# A minibinder against a PIN domain protein from Fuerstiella marisgermanici

Target sequence: MVMDSSAVIAVLRREAGAENVIPHLRTALISSVNVAEVFYIAEAEGAGRSEISSALARMELTEVGFDREQAERLASLYSITRGGSVGFADRACLALADRYQLPVLTGDREWIKYDIDLDIRLFRHAEAA

Starting binder, 70 residues: RRRFSEEDRRDMRRIRDRIDRAERAGESMQDVLFETLAGERYSPELFSLLIEPFLFGPLDPASLRRRLRF

A model of the two together, with the target as the first chain:
């Protein structure tokens, strides 16, 4: 399973649906680009760097560095995902999942609508927004 | 905290007992909390009590038992 930033943020914020993310924490992959986004979002909301870093370490996620092969996959996903709310870090998540043909865990319902050859799973329902 | 349901109180007792066994066995409290959170569904109130120390600590057995008393 590959997690996007929203899955990890839901755990950090203890949002509804976080309980559906927790069973996957120790087996999931996360792109280093999504880790950067988690720091950015949480710190913009006032969290301390070392506090976030410690919480991420306690999750025992497997972080995967973003490399050239993933960059090429990300570029190929651009046309499929353009015109929506999908950002660069979202595409990095999808590129990682595409590389390993793993399911994606996300809170973003819009991803289900794209014609992407991946198993995209939501961890929460509409009220989680 | 004293507003926990009967089911919550049974869960809290079970978890405290698990923490006691883990302390005697020298197990990681982080592993115990992960197992606890991953293995069952809890009320929102009890989930909040468990996830906080899992993410931010403190993780010592005494502190965890204090959080789970009613």
């Amino acid at each position: 399973m590959v997690m996007d930033s929203s899955a990890v943020i839901a755990v950090l914020r203890r949002e509804a649906g976080a309980e559906n993310v927790i069973p996957h924490l120790r087996t999931a992959l996360i792109s280093s680009v999504n880790v950067a986004e988690v720091f950015y979002i949480a710190e913009a909301e006032g969290a301390g760097r070392s506090e976030i870093s410690s919480a991420l370490a306690r999750m025992e996620l497997t972080e995967v560095g973003f490399d050239r092969e993933q960059a090429e996959r990300l570029a190929s996903l651009y046309s499929i995902t353009r015109g929506g709310s999908v950002g660069f870090a979202d595409r990095a998540c999808l590129a990682l999942a595409d590389r390993y043909q793993l399911p994606v865990l996300t809170g973003d319902r819009e991803w289900i609508k794209y014609d992407i050859d991946l198993d995209i799973r939501l961890f929460r329902h509409a009220e989680a927004a | 905290r004293r507003r926990f349901s009967e089911e919550d109180r049974r869960d809290m007792r079970r978890i405290r007992d698990r923490i006691d066994r883990a302390e005697r066995a020298g197990e990681s409290m982080q592993d115990v909390l992960f197992e606890t959170l991953a293995g069952e569904r809890y009320s929102p109130e009890l989930f909040s009590l468990l996830i906080e120390p899992f993410l931010f600590g403190p993780l010592d057995p005494a502190s965890l038992r204090r959080r789970l008393r009613f």

The site on the target combined a hydrophobic patch (Val11, Ala18, Ile22, Pro23, Leu25, Ala55 and Met59) with charged residues, among them Arg14, Glu19, Arg26, Glu51, Arg58 and Glu60. The binder met it with its second and third helices and the loops that followed them. All structures and binding effects described here were computed, not measured.

Each mutant was built on the best design so far, the incumbent, and ranked against it.

## The central hydrophobic patch

The first mutant, with leucine in place of Phe54 and phenylalanine in place of Leu59, ranked worse than the starting design. In the binder's third helix, Phe54 had rested on the target's Leu25, whereas leucine lay against Arg58. Loop position 59 touched that arginine before and after. The binder's Phe34 gained contact with the target's Leu25 and Met59, but its Leu55 lost Met59 and its Pro53 lost a backbone hydrogen bond to Arg58. The smaller side chain at 54 may have filled the patch less well, though the two mutations were not separated.

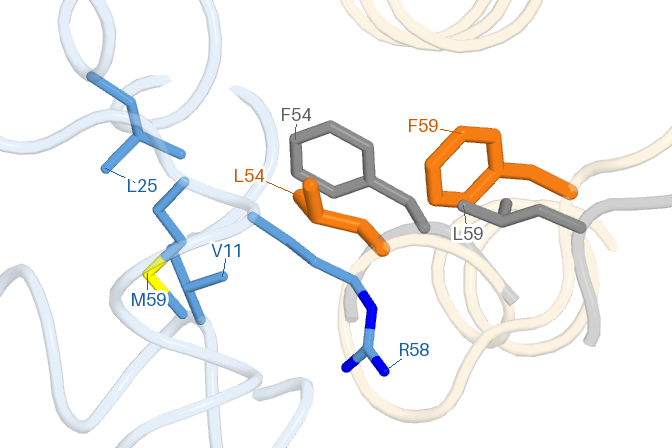
Leucine in place of Phe54 and phenylalanine in place of Leu59, with old side chains in gray, new ones in orange and the target's Val11, Leu25, Arg58 and Met59 in blue. Dashes in these pictures mark polar contacts in a single prediction; only those that persist from model to model count as bonds in the text.

Proline in place of Asp31, arginine in place of Phe34 and tyrosine in place of Leu37 together ranked far worse, and no reliable complex was predicted. All three sat in the binder's second helix. Asp31 had formed a salt bridge with the target's Arg26, Phe34 had covered Ile22 and Arg26, and Leu37 had touched Ile22. Proline can disrupt a helix and arginine suits a nonpolar surface poorly, so there were several plausible causes.

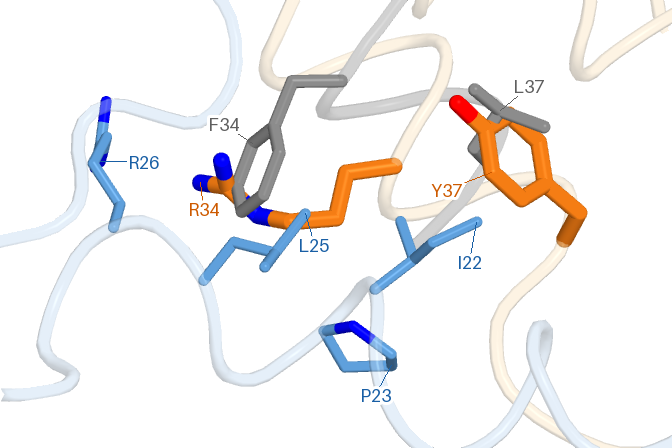
Arginine in place of Phe34 and tyrosine in place of Leu37, near the target's Ile22, Pro23, Leu25 and Arg26.

A mutant carrying aspartate in place of Gln30 and tyrosine in place of Phe54 also ranked far worse. Gln30, in the second helix, had lain against the target's Arg58 and hydrogen-bonded to its backbone. Aspartate did neither and brought a negative charge close to the target's Glu60. Tyr54 bonded to the Arg58 backbone but gave up the packing on Leu25. Charge repulsion and lost hydrophobic contact could both have contributed.

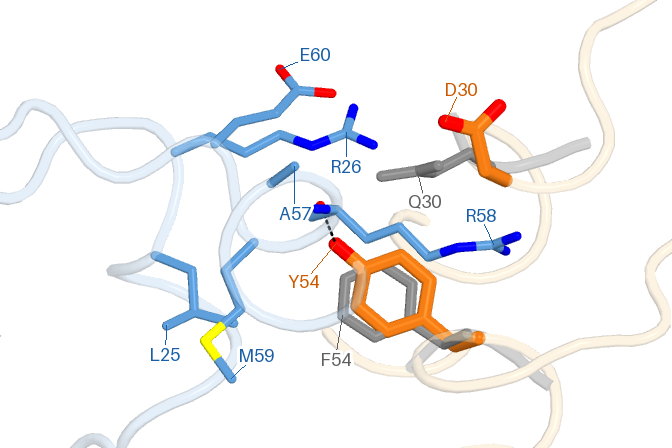
Aspartate in place of Gln30 and tyrosine in place of Phe54, with the target's Leu25, Arg58, Met59 and Glu60.

## The flanks of the site

Tyrosine in place of Phe47, with no other change, ranked far worse. From the third helix, the phenylalanine had packed against the target's Ala18, Glu19 and Ile22. Tyrosine kept only Glu19, and the binder's Arg41 stopped packing on that glutamate. The two rings differ by just a hydroxyl, which suggests a snug, largely nonpolar spot with little tolerance for an added polar group.

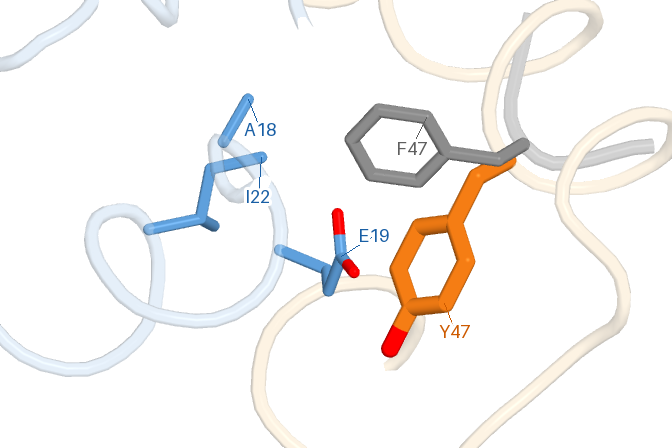
Tyrosine in place of Phe47, beside the target's Ala18, Glu19 and Ile22.

With histidine in place of Arg41 and tyrosine in place of Phe56, the design fell far below the incumbent. The long loop residue Arg41 had lain along the target's Glu19 and hydrogen-bonded to Asn20, while the shorter histidine only grazed Asn20. At the end of the third helix, Tyr56 kept the contact with the target's Glu51 but lost Ala55. The binder's Phe34 also shifted off Ile22 toward Leu25, Met59 and Glu60. Both flanks lost contacts, and either mutation may have been responsible.

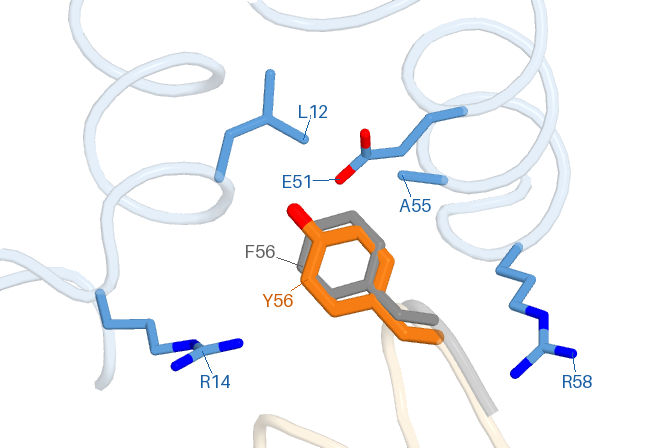
Tyrosine in place of Phe56, with the target's Leu12, Arg14, Glu51, Ala55 and Arg58.

## Around the target's Arg58 and Ile22

Valine in place of Leu59 ranked better and became the incumbent. The leucine had packed on the target's Arg58, which valine hardly reached. Meanwhile, the binder's Gln30 gained a further hydrogen bond to Arg58, and its Leu55 came against the target's Arg14. A smaller loop residue may have let the neighbors settle more favorably, since the gains lay away from the mutated position.

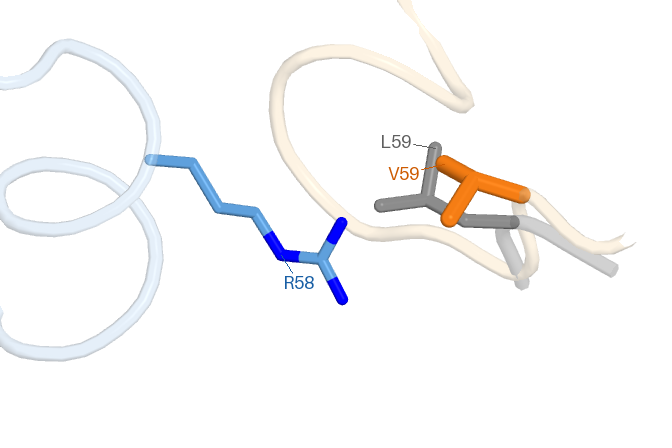
Valine in place of Leu59, next to the target's Arg58.

Alanine in place of Arg10, tyrosine in place of Phe34 and tryptophan in place of Phe54 gave a mutant that ranked worse. Position 10, in the first helix, had no lasting contact with the target in either form. Tyr34 kept the packing on the target's Ile22 and Arg26 and added hydrogen bonds to the backbone of Ile22 and Pro23. Trp54 reached Met59 as well as Leu25. The binder's Gln30 lost its bond to the Arg58 backbone, but the contacts otherwise looked richer and did not readily explain the decline.

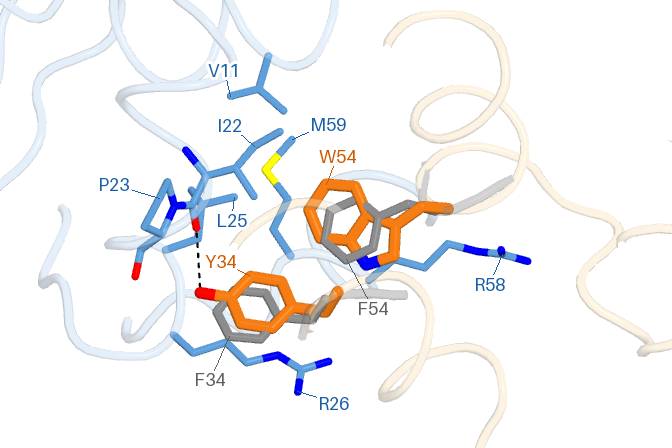
Tyrosine in place of Phe34 and tryptophan in place of Phe54, with the target's Ile22, Pro23, Leu25, Arg26 and Met59.

## The faces of the second and third helices

The next mutant had alanine in place of Phe47, methionine in place of Glu52 and leucine in place of Phe56, and it ranked far worse. Its position on the target could not be modelled with confidence. The mutations removed the ring that had covered the target's Ala18, Glu19 and Ile22, the charge that had paired with Arg14, and the ring beside Glu51 and Ala55. Together they probably stripped too much from the third helix.

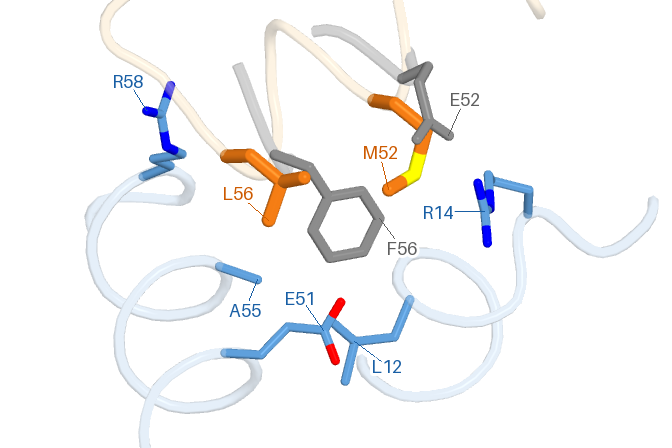
Leucine in place of Phe56 and methionine in place of Glu52, overlaid on the earlier design's pose near the target's Arg14, Glu51 and Ala55.

Far worse, too, was the combination of asparagine in place of Gln30, serine in place of Phe47 and leucine in place of Val59. No dependable pose emerged. Gln30 had been hydrogen-bonded to the target's Arg58, and restoring Leu59 undid the earlier gain. Small, polar serine could hardly have covered Ala18 and Ile22 as the ring had, making it a likely but unproven cause.

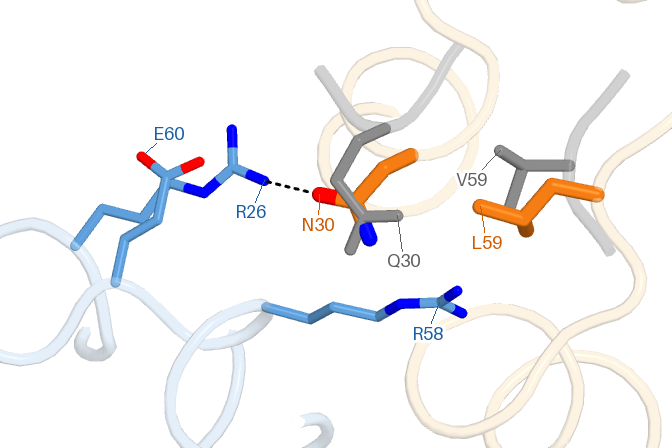
Asparagine in place of Gln30 and leucine in place of Val59, with the target's Arg26, Arg58 and Glu60.

Putting alanine in place of Phe34, arginine in place of Leu37 and tryptophan in place of Phe54 ranked far worse, again leaving the complex uncertain. Phe34 and Leu37 had both packed on the target's Ile22, and Phe54 on Leu25. Shrinking one partner of Ile22 and charging another plausibly spoiled the fit, so the result said little about tryptophan itself.

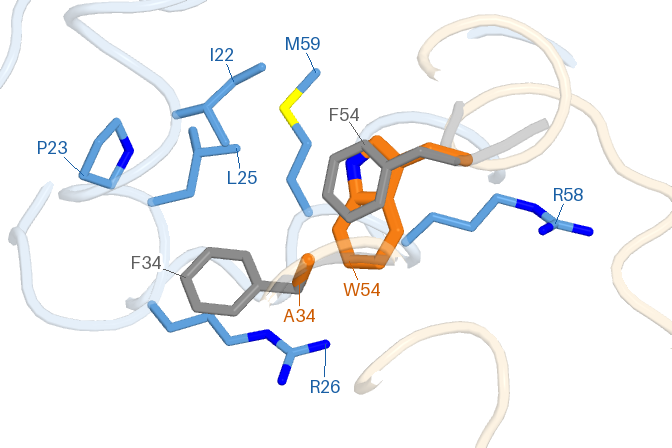
Alanine in place of Phe34 and tryptophan in place of Phe54, overlaid on the earlier design's pose with the target's Ile22, Leu25, Arg26 and Met59.

Valine in place of Ala38, tryptophan in place of Arg41 and glutamine in place of Glu52 left the design far behind the incumbent, with no trustworthy placement. Ala38 had sat against the target's Pro23, where a branched side chain might have been crowded. The other mutations removed the arginine that had engaged the target's Glu19 and Asn20 and neutralized the salt-bridge partner of its Arg14. Their separate effects were unknown.

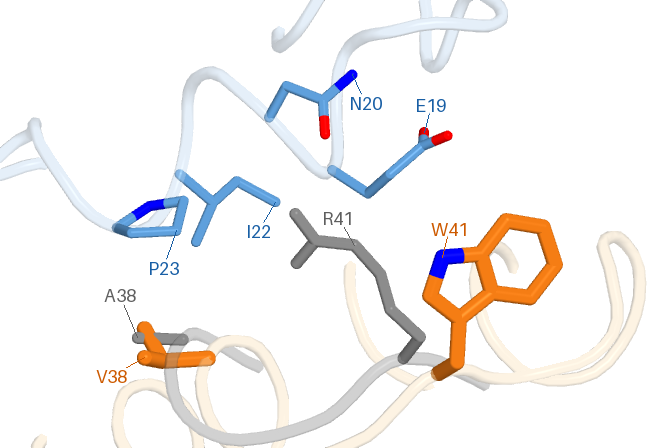
Valine in place of Ala38 and tryptophan in place of Arg41, near the target's Glu19, Asn20, Ile22 and Pro23.

## The third helix and the amino terminus

Leucine in place of Pro53, paired with tryptophan in place of Phe54, ranked better, and both were carried forward. Position 53 only brushed the target's Arg58 with either residue. Where Phe54 had packed on Leu25, the larger tryptophan spanned Ile22, Leu25 and Met59, and its backbone hydrogen-bonded to Arg58. The binder's Ser48 gained a bond to the target's Arg14, and its Leu55 gained Ala55 and Arg58, although Gln30 lost its hydrogen bonds to Arg58 and Ile51 left Ile22.

Broader coverage of the patch may have helped, as may removing a proline from the helix. Tryptophan had also appeared in mutants that ranked worse, so the credit belonged to the pair.

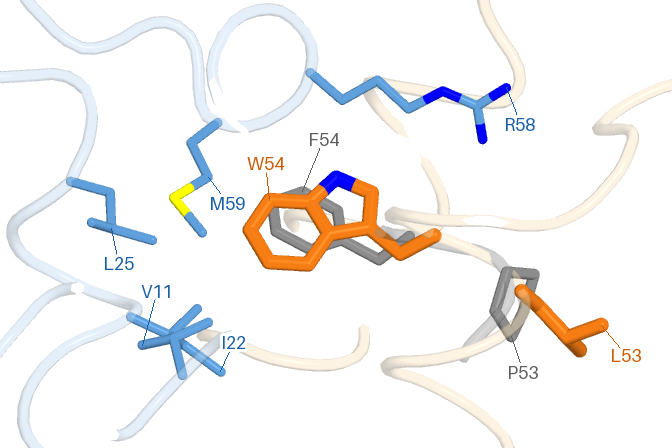
Leucine in place of Pro53 and tryptophan in place of Phe54, with the target's Val11, Ile22, Leu25, Arg58 and Met59.

Aspartate in place of Ser48 lowered the ranking. It exchanged the serine's hydrogen bond to the target's Arg14 for packing and a salt bridge. The binder's Ile51 regained Ile22, while its Leu55 lost Arg58. These contacts gave no clear reason for the result, though an exposed salt bridge does not always repay the cost of drawing charged groups out of water.

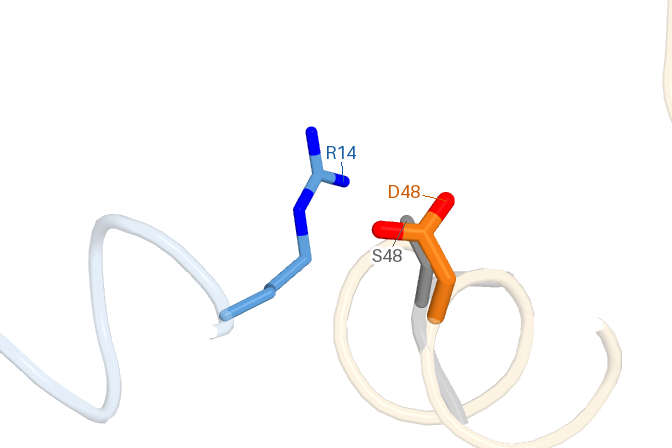
Aspartate in place of Ser48, beside the target's Arg14.

With glycine in place of Arg1, the ranking was essentially unchanged, and the incumbent was kept. Neither residue at the binder's amino terminus made persistent contact with the target, consistent with the lack of effect.

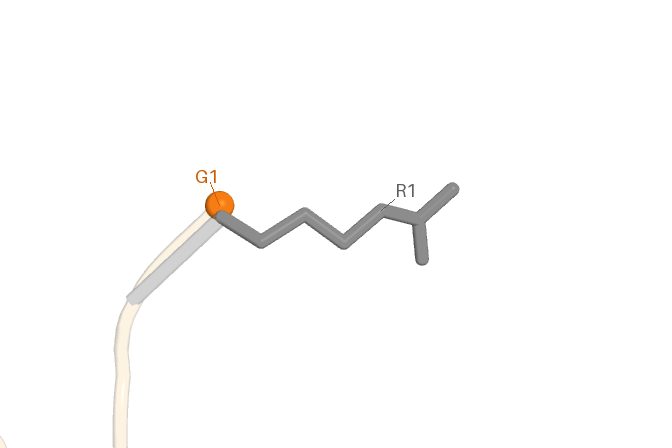
Glycine in place of Arg1, with no target residue near enough to be drawn.

## The second helix against the target's Ile22 and Arg26

Lysine in place of Phe34 ranked far worse. The ring had packed on the target's Ile22 and Arg26, but lysine reached elsewhere, forming a salt bridge with Glu60 and a hydrogen bond to the backbone of Met59. The binder's Asp31 lost its salt bridge with Arg26, and Ser48 its bond to Arg14. The new polar contacts apparently could not make up for the missing ring.

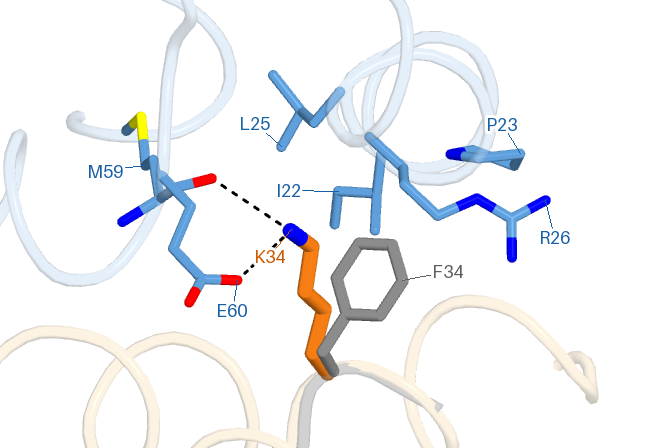
Lysine in place of Phe34, with the target's Ile22, Arg26, Met59 and Glu60.

A mutant with asparagine in place of Gln30, tyrosine in place of Phe34 and aspartate in place of Glu45 ranked better and took over as the incumbent. Gln30 had by then only packed on the target's Arg58. Asn30 kept that contact and hydrogen-bonded to both the Arg58 backbone and Glu60. Tyr34 retained the packing on Ile22 and Arg26 while bonding to the backbone of Ile22 and Pro23. Position 45 stayed clear of the target, and the binder's Phe56 traded the target's Ala55 for Leu12 and Arg14.

Adding hydrogen bonds while keeping the ring was a plausible source of the gain. However, Asn30 and Tyr34 had each occurred in a mutant that ranked worse, and neither was tested alone.

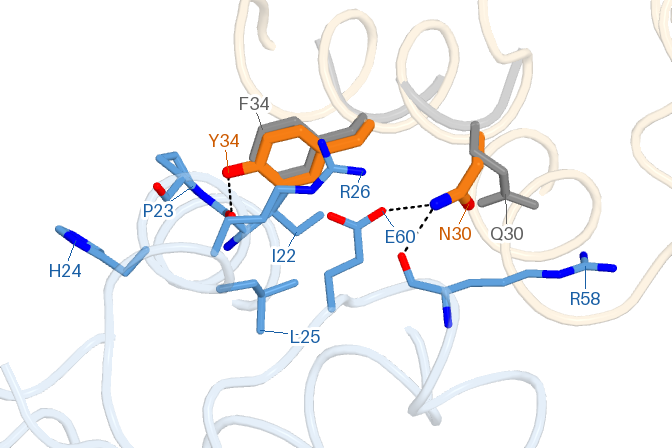
Asparagine in place of Gln30 and tyrosine in place of Phe34, with the target's Ile22, Pro23, Arg26, Arg58 and Glu60.

Threonine in place of Tyr34 sent the ranking far down. It still touched the target's Arg26 but lost both the packing on Ile22 and the backbone hydrogen bonds, even as the binder's Trp54 regained Ile22. A hydroxyl on so short a side chain presumably could not reach the same partners or fill the same space.

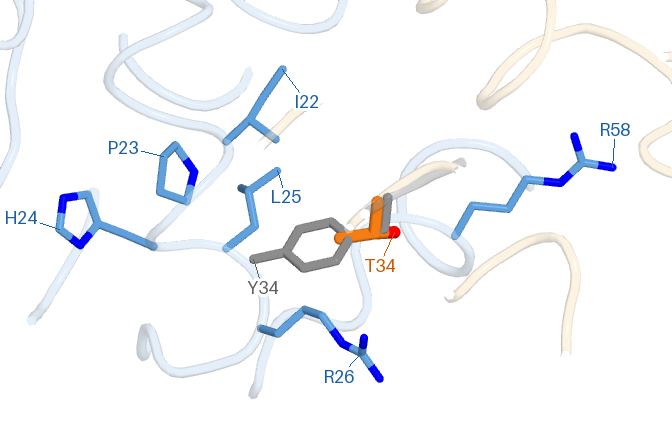
Threonine in place of Tyr34, with the target's Ile22, Pro23 and Arg26.

## What the target wants from a binder

The best design differed from the start by Asn30, Tyr34, Asp45, Leu53, Trp54 and Val59. It ranked far better than the starting binder, and its interface was predicted with confidence.

Final binder: RRRFSEEDRRDMRRIRDRIDRAERAGESMNDVLYETLAGERYSPDLFSLLIELWLFGPVDPASLRRRLRF

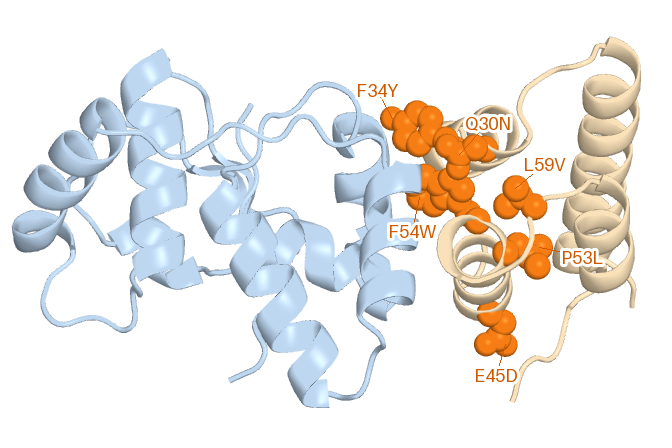
The whole final complex, with the target in pale blue, the binder in pale orange and the side chains that differ from the start as orange spheres.

The predictions favored aromatic side chains over the target's hydrophobic patch. The clearest cases were a ring at binder position 34, against Ile22 and Arg26, and phenylalanine at 47, against Ala18, Glu19 and Ile22. Tryptophan at 54, introduced with Leu53, covered the target's Leu25, Arg58 and Met59. The binder's Leu37, Ile51, Leu55 and Phe56 completed the packing.

At the edges, the favored design had a neutral amide at 30 for the target's Arg58 and Glu60, aspartate at 31 for Arg26, arginine at 41 for Glu19 and Asn20, and serine at 48 near Arg14. The preferences at 30, 31 and 41 rested only on combined mutations. At binder position 59, valine outranked leucine.

The predictions argued against lysine or threonine at 34, tyrosine at 47 and aspartate at 48, and less directly against a negative charge at 30 or arginine at 37. New salt bridges did not by themselves improve predicted binding, and the designs that advanced all kept the hydrophobic patch covered.